Side-chain replacements in a minibinder for a CENP-V/GFA domain-containing protein

The target is a CENP-V/GFA domain-containing protein.

Target sequence: MPLIASCHCGATKIQAPVPTSATECNCTYCARTGAVWAYYKPGEMQMLSQEGEATYSASEAGNLHHFCGRCGMQTWGESPDWASVYNVDGTPKPGFEAGSFPSARIHALNLRLVDDLDWSAIAVEKVDGRNSW

Starting binder: QPPKDPRVATRRLLEERGAESEEDLKRVRKILKRMYGDDEDSAANEPLKNALRRAIAEVFEELKEERRNQ

This is the structural model for those sequences.
């Protein structure tokens, strides 16, 4: 059965498949939100409601954070899917050149917004986004 | 808007700020992190992070070779 994520006031509700893995990042943005991210391709999440939704972007590279404008909860984000162009080691994938920019996007859902989530069934990886660059 | 090609941005930064010390390279890496990576992203940026590290190393050697040929 899919999960339902909700902000505190209920104005934002998102349905998504139950994930098997997630990421907890310590970068300056993620640390302030306390978010735990599950990643989805476009179309895998369904926006059941988005009343009063607002966005924040720290850069113009296409990274966009969505949050509830009524209660302030960080709900989901979207960014360029860099894995669609580069291997994990940074070499270009077949059909791409060094310097390619992704046309594909990836979505991230904040699992902290899901009530009664079975965390034991989800492999949460902690990532050092603050210092690993 | 940042250039779509991270190698272009990398070369420009290394030319403007220098690449003679590890401190110079750390500064360039931090600027590139703000341009292309984000403080909000995590494991999804591992390919980008490593592509930028490769670009820095490659461009640094290209600039050294160009200086030798001047």
């Amino acid at each position: 059965m899919p999960l339902i994520a909700s902000c505190h006031c209920g104005a934002t509700k998102i349905q998504a498949p139950v994930p098997t893995s997630a990421t907890e990042c310590n970068c300056t943005y993620c640390a302030r939100t306390g978010a735990v991210w599950a990643y989805y391709k476009p179309g895998e999440m369904q926006m059941l409601s988005q009343e009063g939704e607002a966005t924040y972007s720290a850069s113009e590279a296409g990274n966009l954070h969505h949050f509830c404008g009524r209660c302030g909860m960080q709900t989901w984000g979207e960014s360029p899917d860099w894995a669609s162009v580069y291997n994990v080691d940074g070499t270009p994938k077949p059909g791409f050149e060094a310097g390619s920019f992704p046309s594909a996007r990836i979505h991230a859902l904040n699992l902290r917004l899901v009530d009664d989530l079975d965390w034991s069934a989800i492999a949460v990886e902690k990532v050092d986004g603050r210092n690993s660059w | 808007q940042p250039p779509k090609d991270p190698r272009v941005a990398t070369r420009r930064l290394l030319e403007e700020r220098g690449a003679e010390s590890e401190e110079d390279l750390k500064r360039v890496r931090k600027i590139l992190k703000r341009m292309y990576g984000d403080d909000e992203d995590s494991a999804a940026n591992e390919p980008l992070k490593n592509a930028l590290r490769r670009a820095i190393a490659e461009v640094f050697e290209e600039l050294k070779e160009e200086r030798r040929n001047q």

None of these binders has been made or tested, so all structures and outcomes are computed predictions.

1. Q: What happens when the binder has glutamine in place of Pro6, valine in place of Tyr36 and phenylalanine in place of Asn45? A: The variant scores level with its parent, the best design so far, which stays. Phe45 reaches target Asn63, Ser79 and Trp82 as well as Trp133, but position 6 gives up its contact with target Gly99. Gains and losses may cancel.

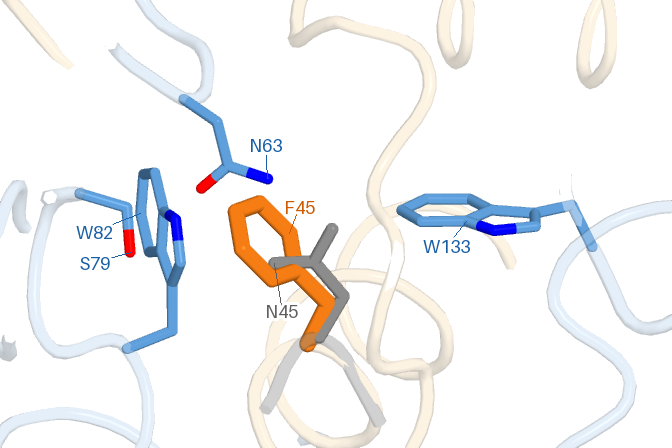
Phenylalanine (orange) in place of Asn45 (gray), with target Asn63, Ser79, Trp82 and Trp133 (blue). Each close-up shows one of several predicted models, with close polar atoms joined by dashes; a bond that most other predictions lack is treated as absent in the text.

2. Q: What about leucine in place of Tyr36 and tyrosine in place of Asn50? A: The calculation disfavors the pair. The parent's Asn50 hydrogen-bonds to the backbone of target Val88, which a bulky tyrosine may be unable to do. The variant has no reliable modelled position on the target, so this remains a guess.

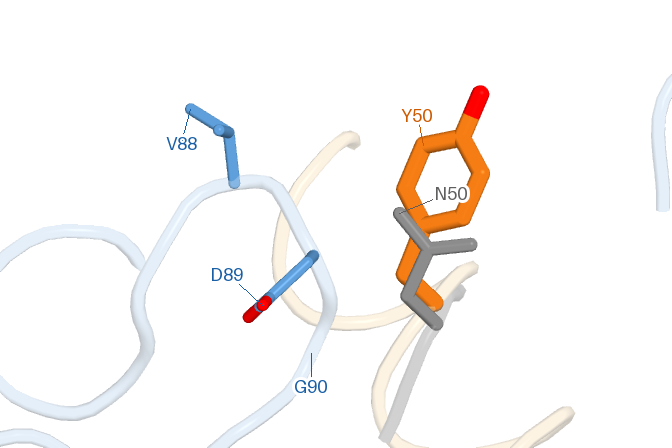
Tyrosine in place of Asn50, with target Val88, Asp89 and Gly90.

3. Q: How does arginine in place of Lys33 fare? A: Predicted affinity is essentially unchanged. Both long, positive side chains hydrogen-bond to the backbone of target Gly129 and Arg130 and rest against Trp133, so they appear to do the same job.

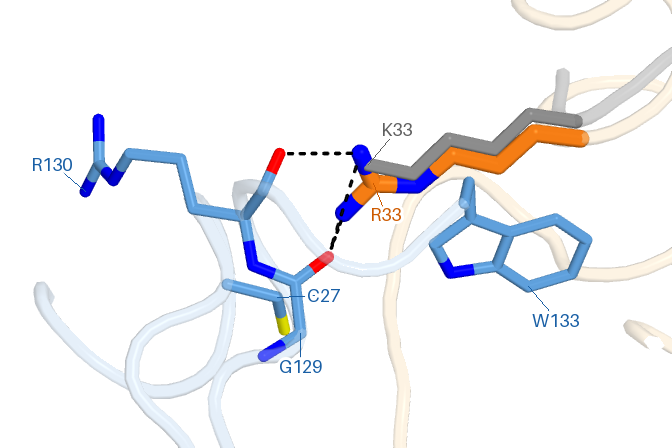
Arginine in place of Lys33, with target Gly129, Arg130 and Trp133.

4. Q: And arginine in place of Lys33 together with leucine in place of Arg29? A: This ties with the parent. The binder shifts, and both positions lose their hydrogen bonds to the target backbone. Target Trp133 trades binder Leu48, Lys49 and Leu52 for Leu25 and Lys26, perhaps an even exchange.

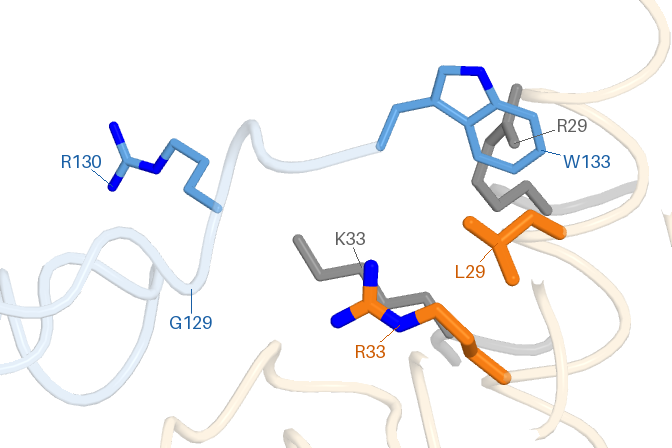
Arginine in place of Lys33 and leucine in place of Arg29, with target Gly129, Arg130 and Trp133.

5. Q: What comes of asparagine in place of both Asp41 and Glu46? A: The calculation has no real preference. Loop position 41 loses its hydrogen bond to target Ser79, while position 46 had little contact to lose. A new bond from binder Asp38 to target Thr28 may compensate.

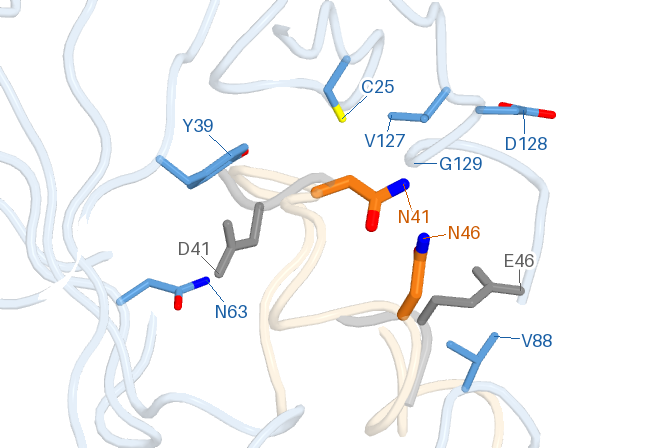
Asparagine in place of Asp41 and Glu46, with target Cys25, Tyr39, Asn63 and Val88.

6. Q: How about tyrosine in place of Lys4, methionine in place of Lys33 and aspartate in place of Pro47? A: Predicted affinity decreases, and the binder cannot be placed with confidence. The parent's Pro47 nestles among target Trp82, Ala83, Tyr86 and Asn87, where burying a charge could be costly. Methionine also cannot make lysine's hydrogen bonds, so the blame may be shared.

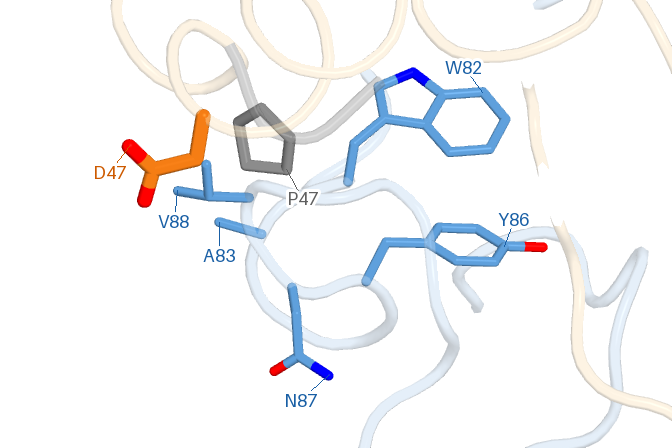
Aspartate in place of Pro47, with target Trp82, Ala83, Tyr86 and Asn87.

7. Q: What do aspartate in place of Pro6 and tryptophan in place of Lys33 do? A: The variant scores about the same as the parent. Asp6 only grazes the target. Trp33 lies against target Trp133 without lysine's bonds to the target backbone, suggesting that those bonds are dispensable here.

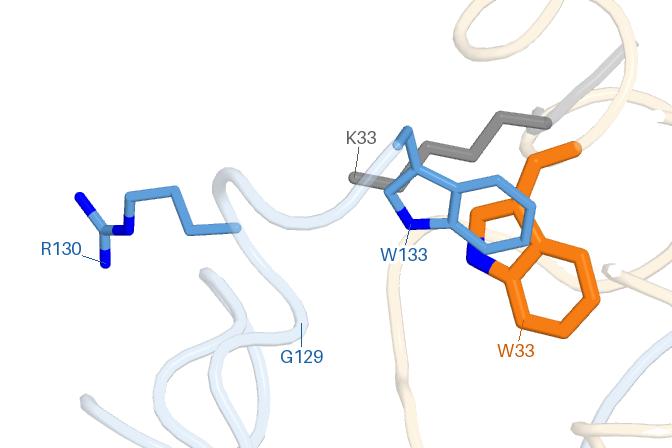
Tryptophan in place of Lys33, with target Gly129, Arg130 and Trp133.

8. Q: What is the effect of glycine in place of both Ala43 and Arg54? A: It scores below the parent, with no dependable bound arrangement. Glycine removes the Arg54 side chain, which forms a salt bridge with target Asp89 and lies along Gly90 and Thr91. Either glycine could also make the binder's backbone too flexible.

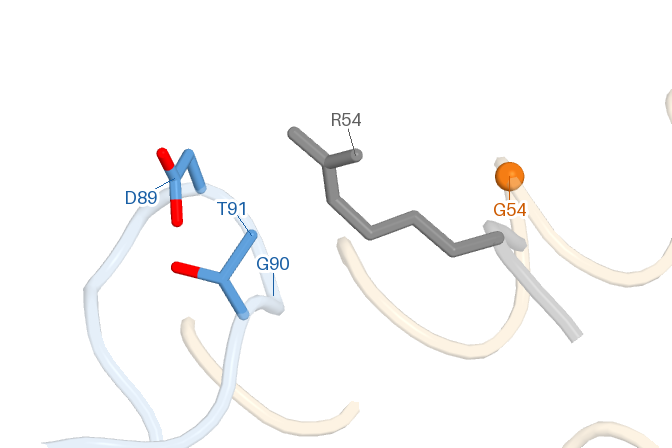
Glycine in place of Arg54, with target Asp89, Gly90 and Thr91.

9. Q: How does proline in place of Ala44 fare? A: Predicted affinity increases greatly, and this variant becomes the parent. Pro44 keeps alanine's contact with target Tyr39 and adds Ile106. Its ring probably suits these hydrophobic strand residues while restricting the motion of the binder's loop, outweighing hydrogen bonds lost elsewhere.

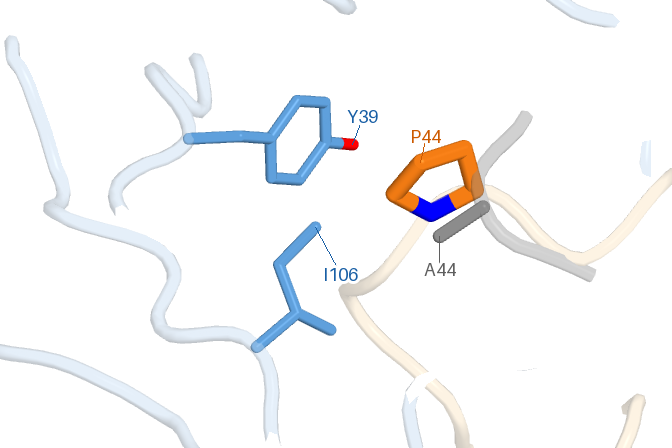
Proline in place of Ala44, with target Tyr39 and Ile106.

10. Q: What about arginine in place of Lys4, glutamate in place of Pro44 and lysine in place of Arg53? A: The set is disfavored by the calculation. Arg4 gains contact with target Phe101, but the binder shifts and position 53 loses its bond to the backbone of target Ser132. Glu44 still meets target Tyr39 and Ile106, so any cost there may come from charge or flexibility.

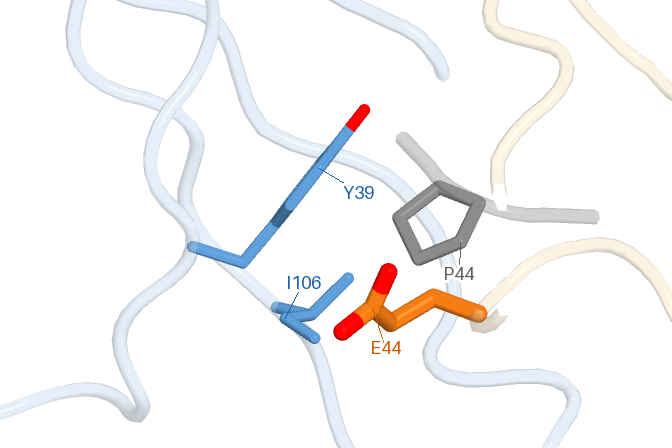
Glutamate in place of Pro44, with target Tyr39 and Ile106.

11. Q: What follows from histidine in place of Pro3, tryptophan in place of Asp41 and tyrosine in place of Arg54? A: The variant scores below the parent. Trp41 keeps a hydrogen bond to target Ser79 and spreads onto His65, Gly77 and Ala108, while Tyr54 lets go of target Gly90 and Thr91. That loss may dominate, though the replacements cannot be separated.

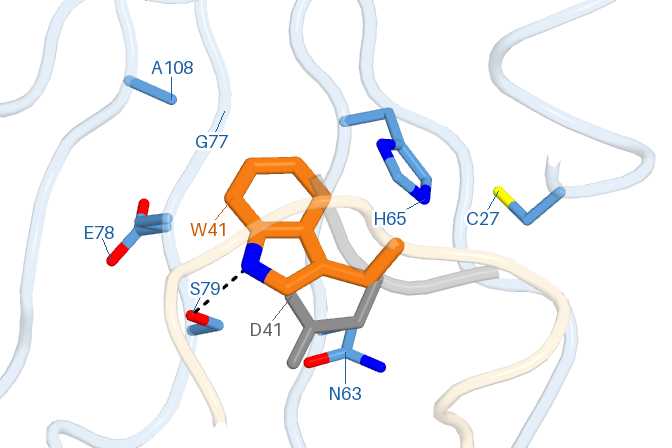
Tryptophan in place of Asp41, with target Asn63, His65, Gly77, Ser79 and Ala108.

12. Q: What does phenylalanine in place of Arg29 do? A: It is favored by the calculation and carried forward. Position 29, on the second helix, still touches target Trp133, and binder Leu25 and Lys26 now join it. The aromatic ring may be what matters, since leucine recruited the same neighbors without benefit in variant 4, albeit in a different background.

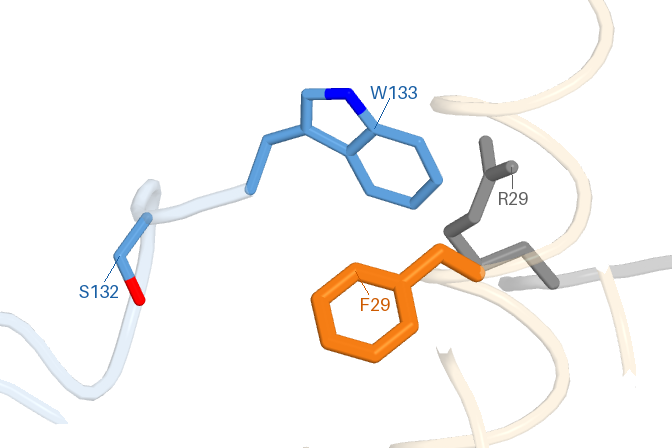
Phenylalanine in place of Arg29, with target Ser132 and Trp133.

13. Q: How about valine in place of Glu40, asparagine in place of Asp41 and tryptophan in place of Ile56? A: Predicted affinity decreases sharply. The parent's Glu40 hydrogen-bonds to target Ser59, Asn63 and His65, a network that valine's nonpolar side chain cannot sustain. This is a likely cause, although Asn41 also loses target Ser79 and Trp56 loses target Trp133.

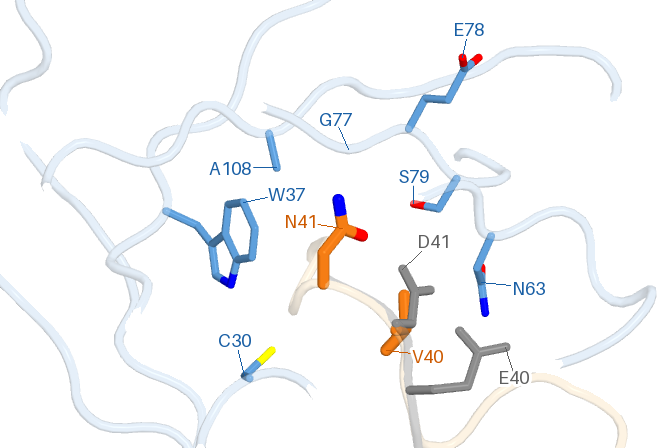
Valine in place of Glu40 and asparagine in place of Asp41, with target Cys30, Trp37, Asn63 and Ser79.

14. Q: What happens with leucine in place of Pro6? A: It scores level with the parent and is not kept. Leu6, on the first helix, meets target Trp82 and Tyr86 and forms a backbone hydrogen bond with target Gly99. Binder Asp39 meanwhile loses its bonds to target Thr28, possibly offsetting the gain.

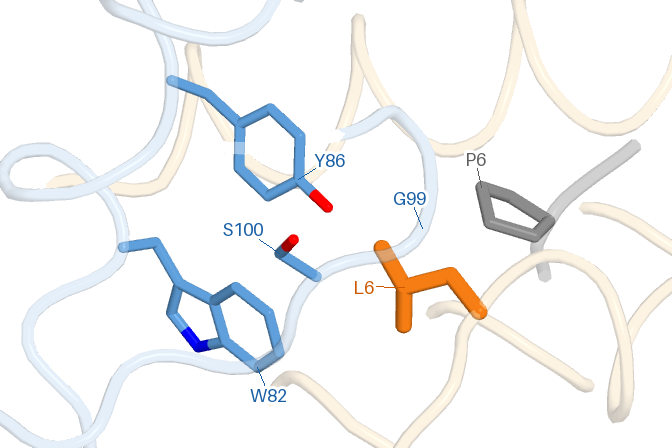
Leucine in place of Pro6, with target Trp82, Tyr86 and Gly99.

15. Q: And arginine in place of Glu46? A: The calculation strongly disfavors it. Arg46 forms a salt bridge with target Glu125, but the binder shifts, and its backbone loses hydrogen bonds to target Thr28, Glu60 and Asn63. The charge reversal seems to buy a local attraction at the expense of the wider fit.

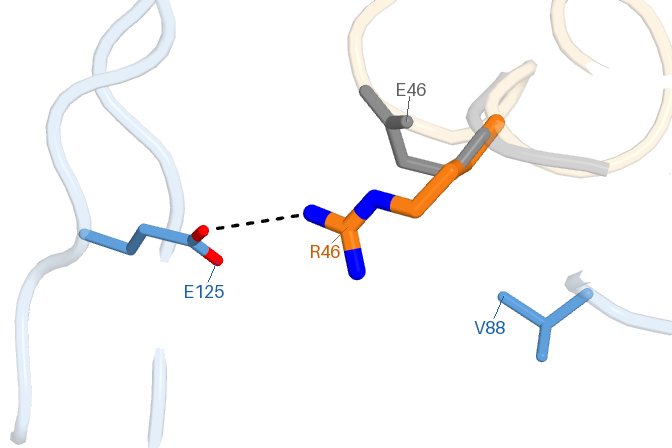
Arginine in place of Glu46, with target Val88 and Glu125.

16. Q: What comes of arginine in place of Lys4, leucine in place of Pro6 and histidine in place of Asp41? A: This variant scores above the parent and succeeds it. Arg4 leans on target Phe101, Leu6 repeats its earlier contacts, and His41 leaves target Asn63 and Ser79 for Cys25 and Cys27. Leu6 alone was neutral, so the gain presumably needs at least one of its companions.

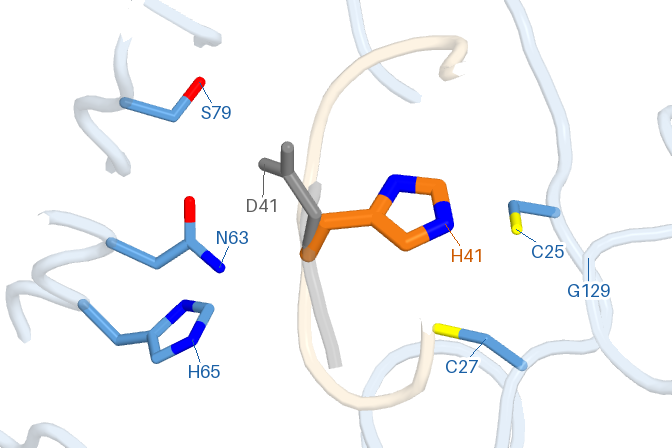
Histidine in place of Asp41, with target Cys25, Cys27, Asn63 and Ser79.

17. Q: How do isoleucine in place of Arg4, leucine in place of Gly37 and valine in place of Leu48 fare? A: Together they score far below the parent. Ile4 loses target Phe101, while Val48 retains target Trp82. Leu37 arrives at that tryptophan as binder Leu6 leaves it, which hints at crowding. The loop may also need a backbone shape that glycine adopts most easily.

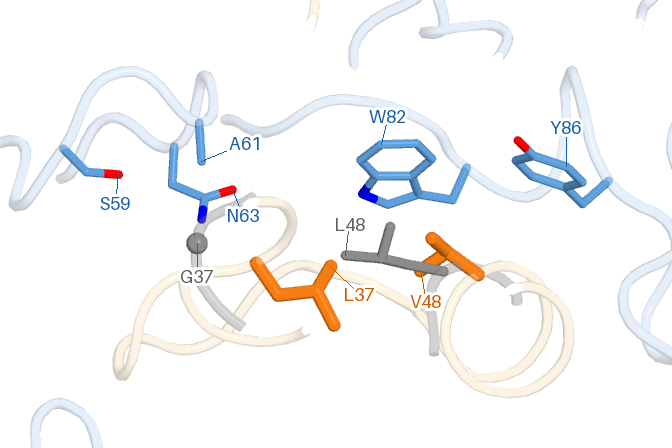
Leucine in place of Gly37 and valine in place of Leu48, with target Asn63, Trp82 and Tyr86.

18. Q: What about arginine in place of Lys26? A: Predicted affinity holds steady, and the parent stays. Either long side chain can lie against target Trp133. An added hydrogen bond from binder Lys49 to the backbone of target Asp128 brings no evident benefit.

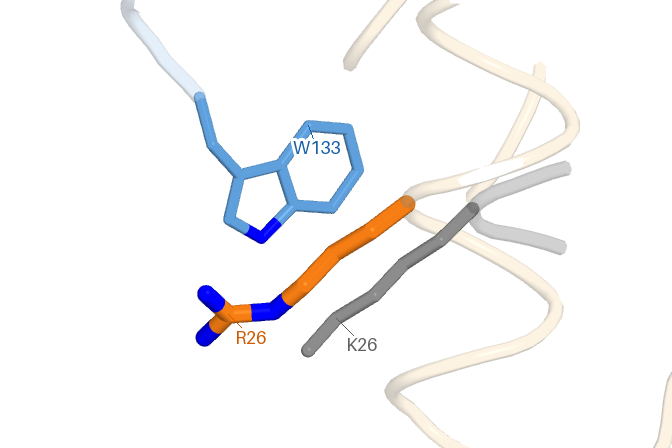
Arginine in place of Lys26, with target Trp133.

19. Q: What do arginine in place of Lys33 and leucine in place of Ala55 do? A: The pair is favored by the calculation and kept. Position 33 moves its hydrogen bond along the target backbone from Ser132 to Gly129, and Leu55 reaches target Ala98, where alanine made no lasting contact. Arg33 was neutral in an earlier parent, making Leu55 the likelier contributor, though it is never tried alone.

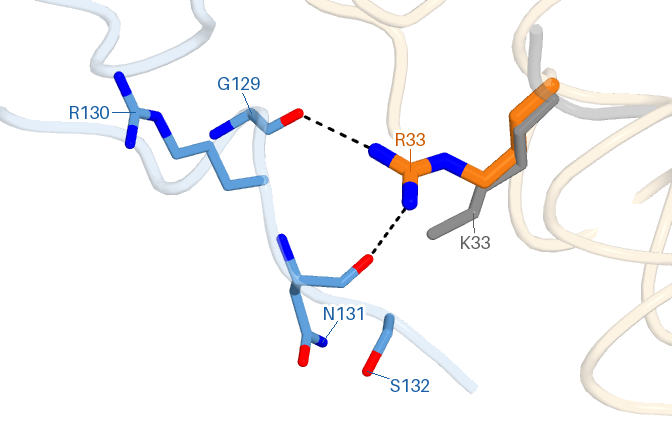
Arginine in place of Lys33, with target Gly129, Arg130, Asn131 and Ser132.

Variant 19 is the best overall and scores far above the start, with a confidently predicted interface. It carries the replacements Arg4, Leu6, Phe29, Arg33, His41, Pro44 and Leu55.

Final binder: QPPRDLRVATRRLLEERGAESEEDLKRVFKILRRMYGDDEHSAPNEPLKNALRRLIAEVFEELKEERRNQ

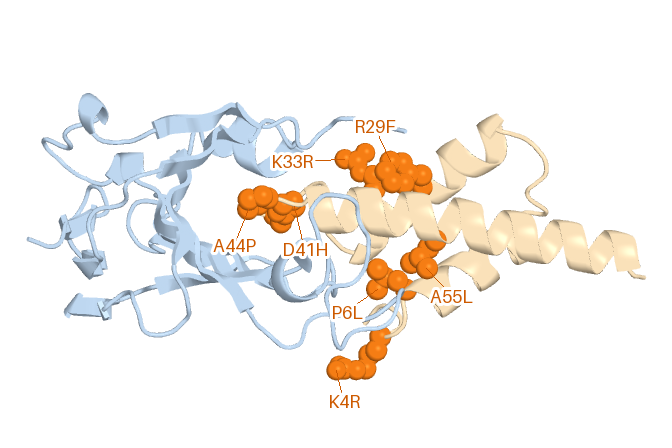
The final complex, with the target pale blue, the binder pale orange and side chains that differ from the start as orange spheres.

So what does this target want from a binder? The predictions most clearly favor two rings: proline at binder position 44, against target Tyr39, and phenylalanine at 29, against target Trp133. Binder Leu25, Lys26, Arg53 and Ile56 also surround that tryptophan. The favored design sets nonpolar side chains at 6, 47 and 48 around target Trp82 and Tyr86, and leucine at 55 beside target Ala98.

Among polar residues, the predictions favor keeping binder Glu40 for target Ser59, Asn63 and His65, and binder Asn50 and Arg54 for the target loop from Val88 to Thr91, although this evidence comes from combined replacements. Binder position 33 is more tolerant, and 41 does not need a negative charge.

The calculations argue against arginine at binder position 46. They also disfavor combinations that put an acid at 44 or 47, add bulk at 37, or remove Glu40 or Arg54. Overall, they tend to favor a new contact when the binder keeps its seat on the rest of the target.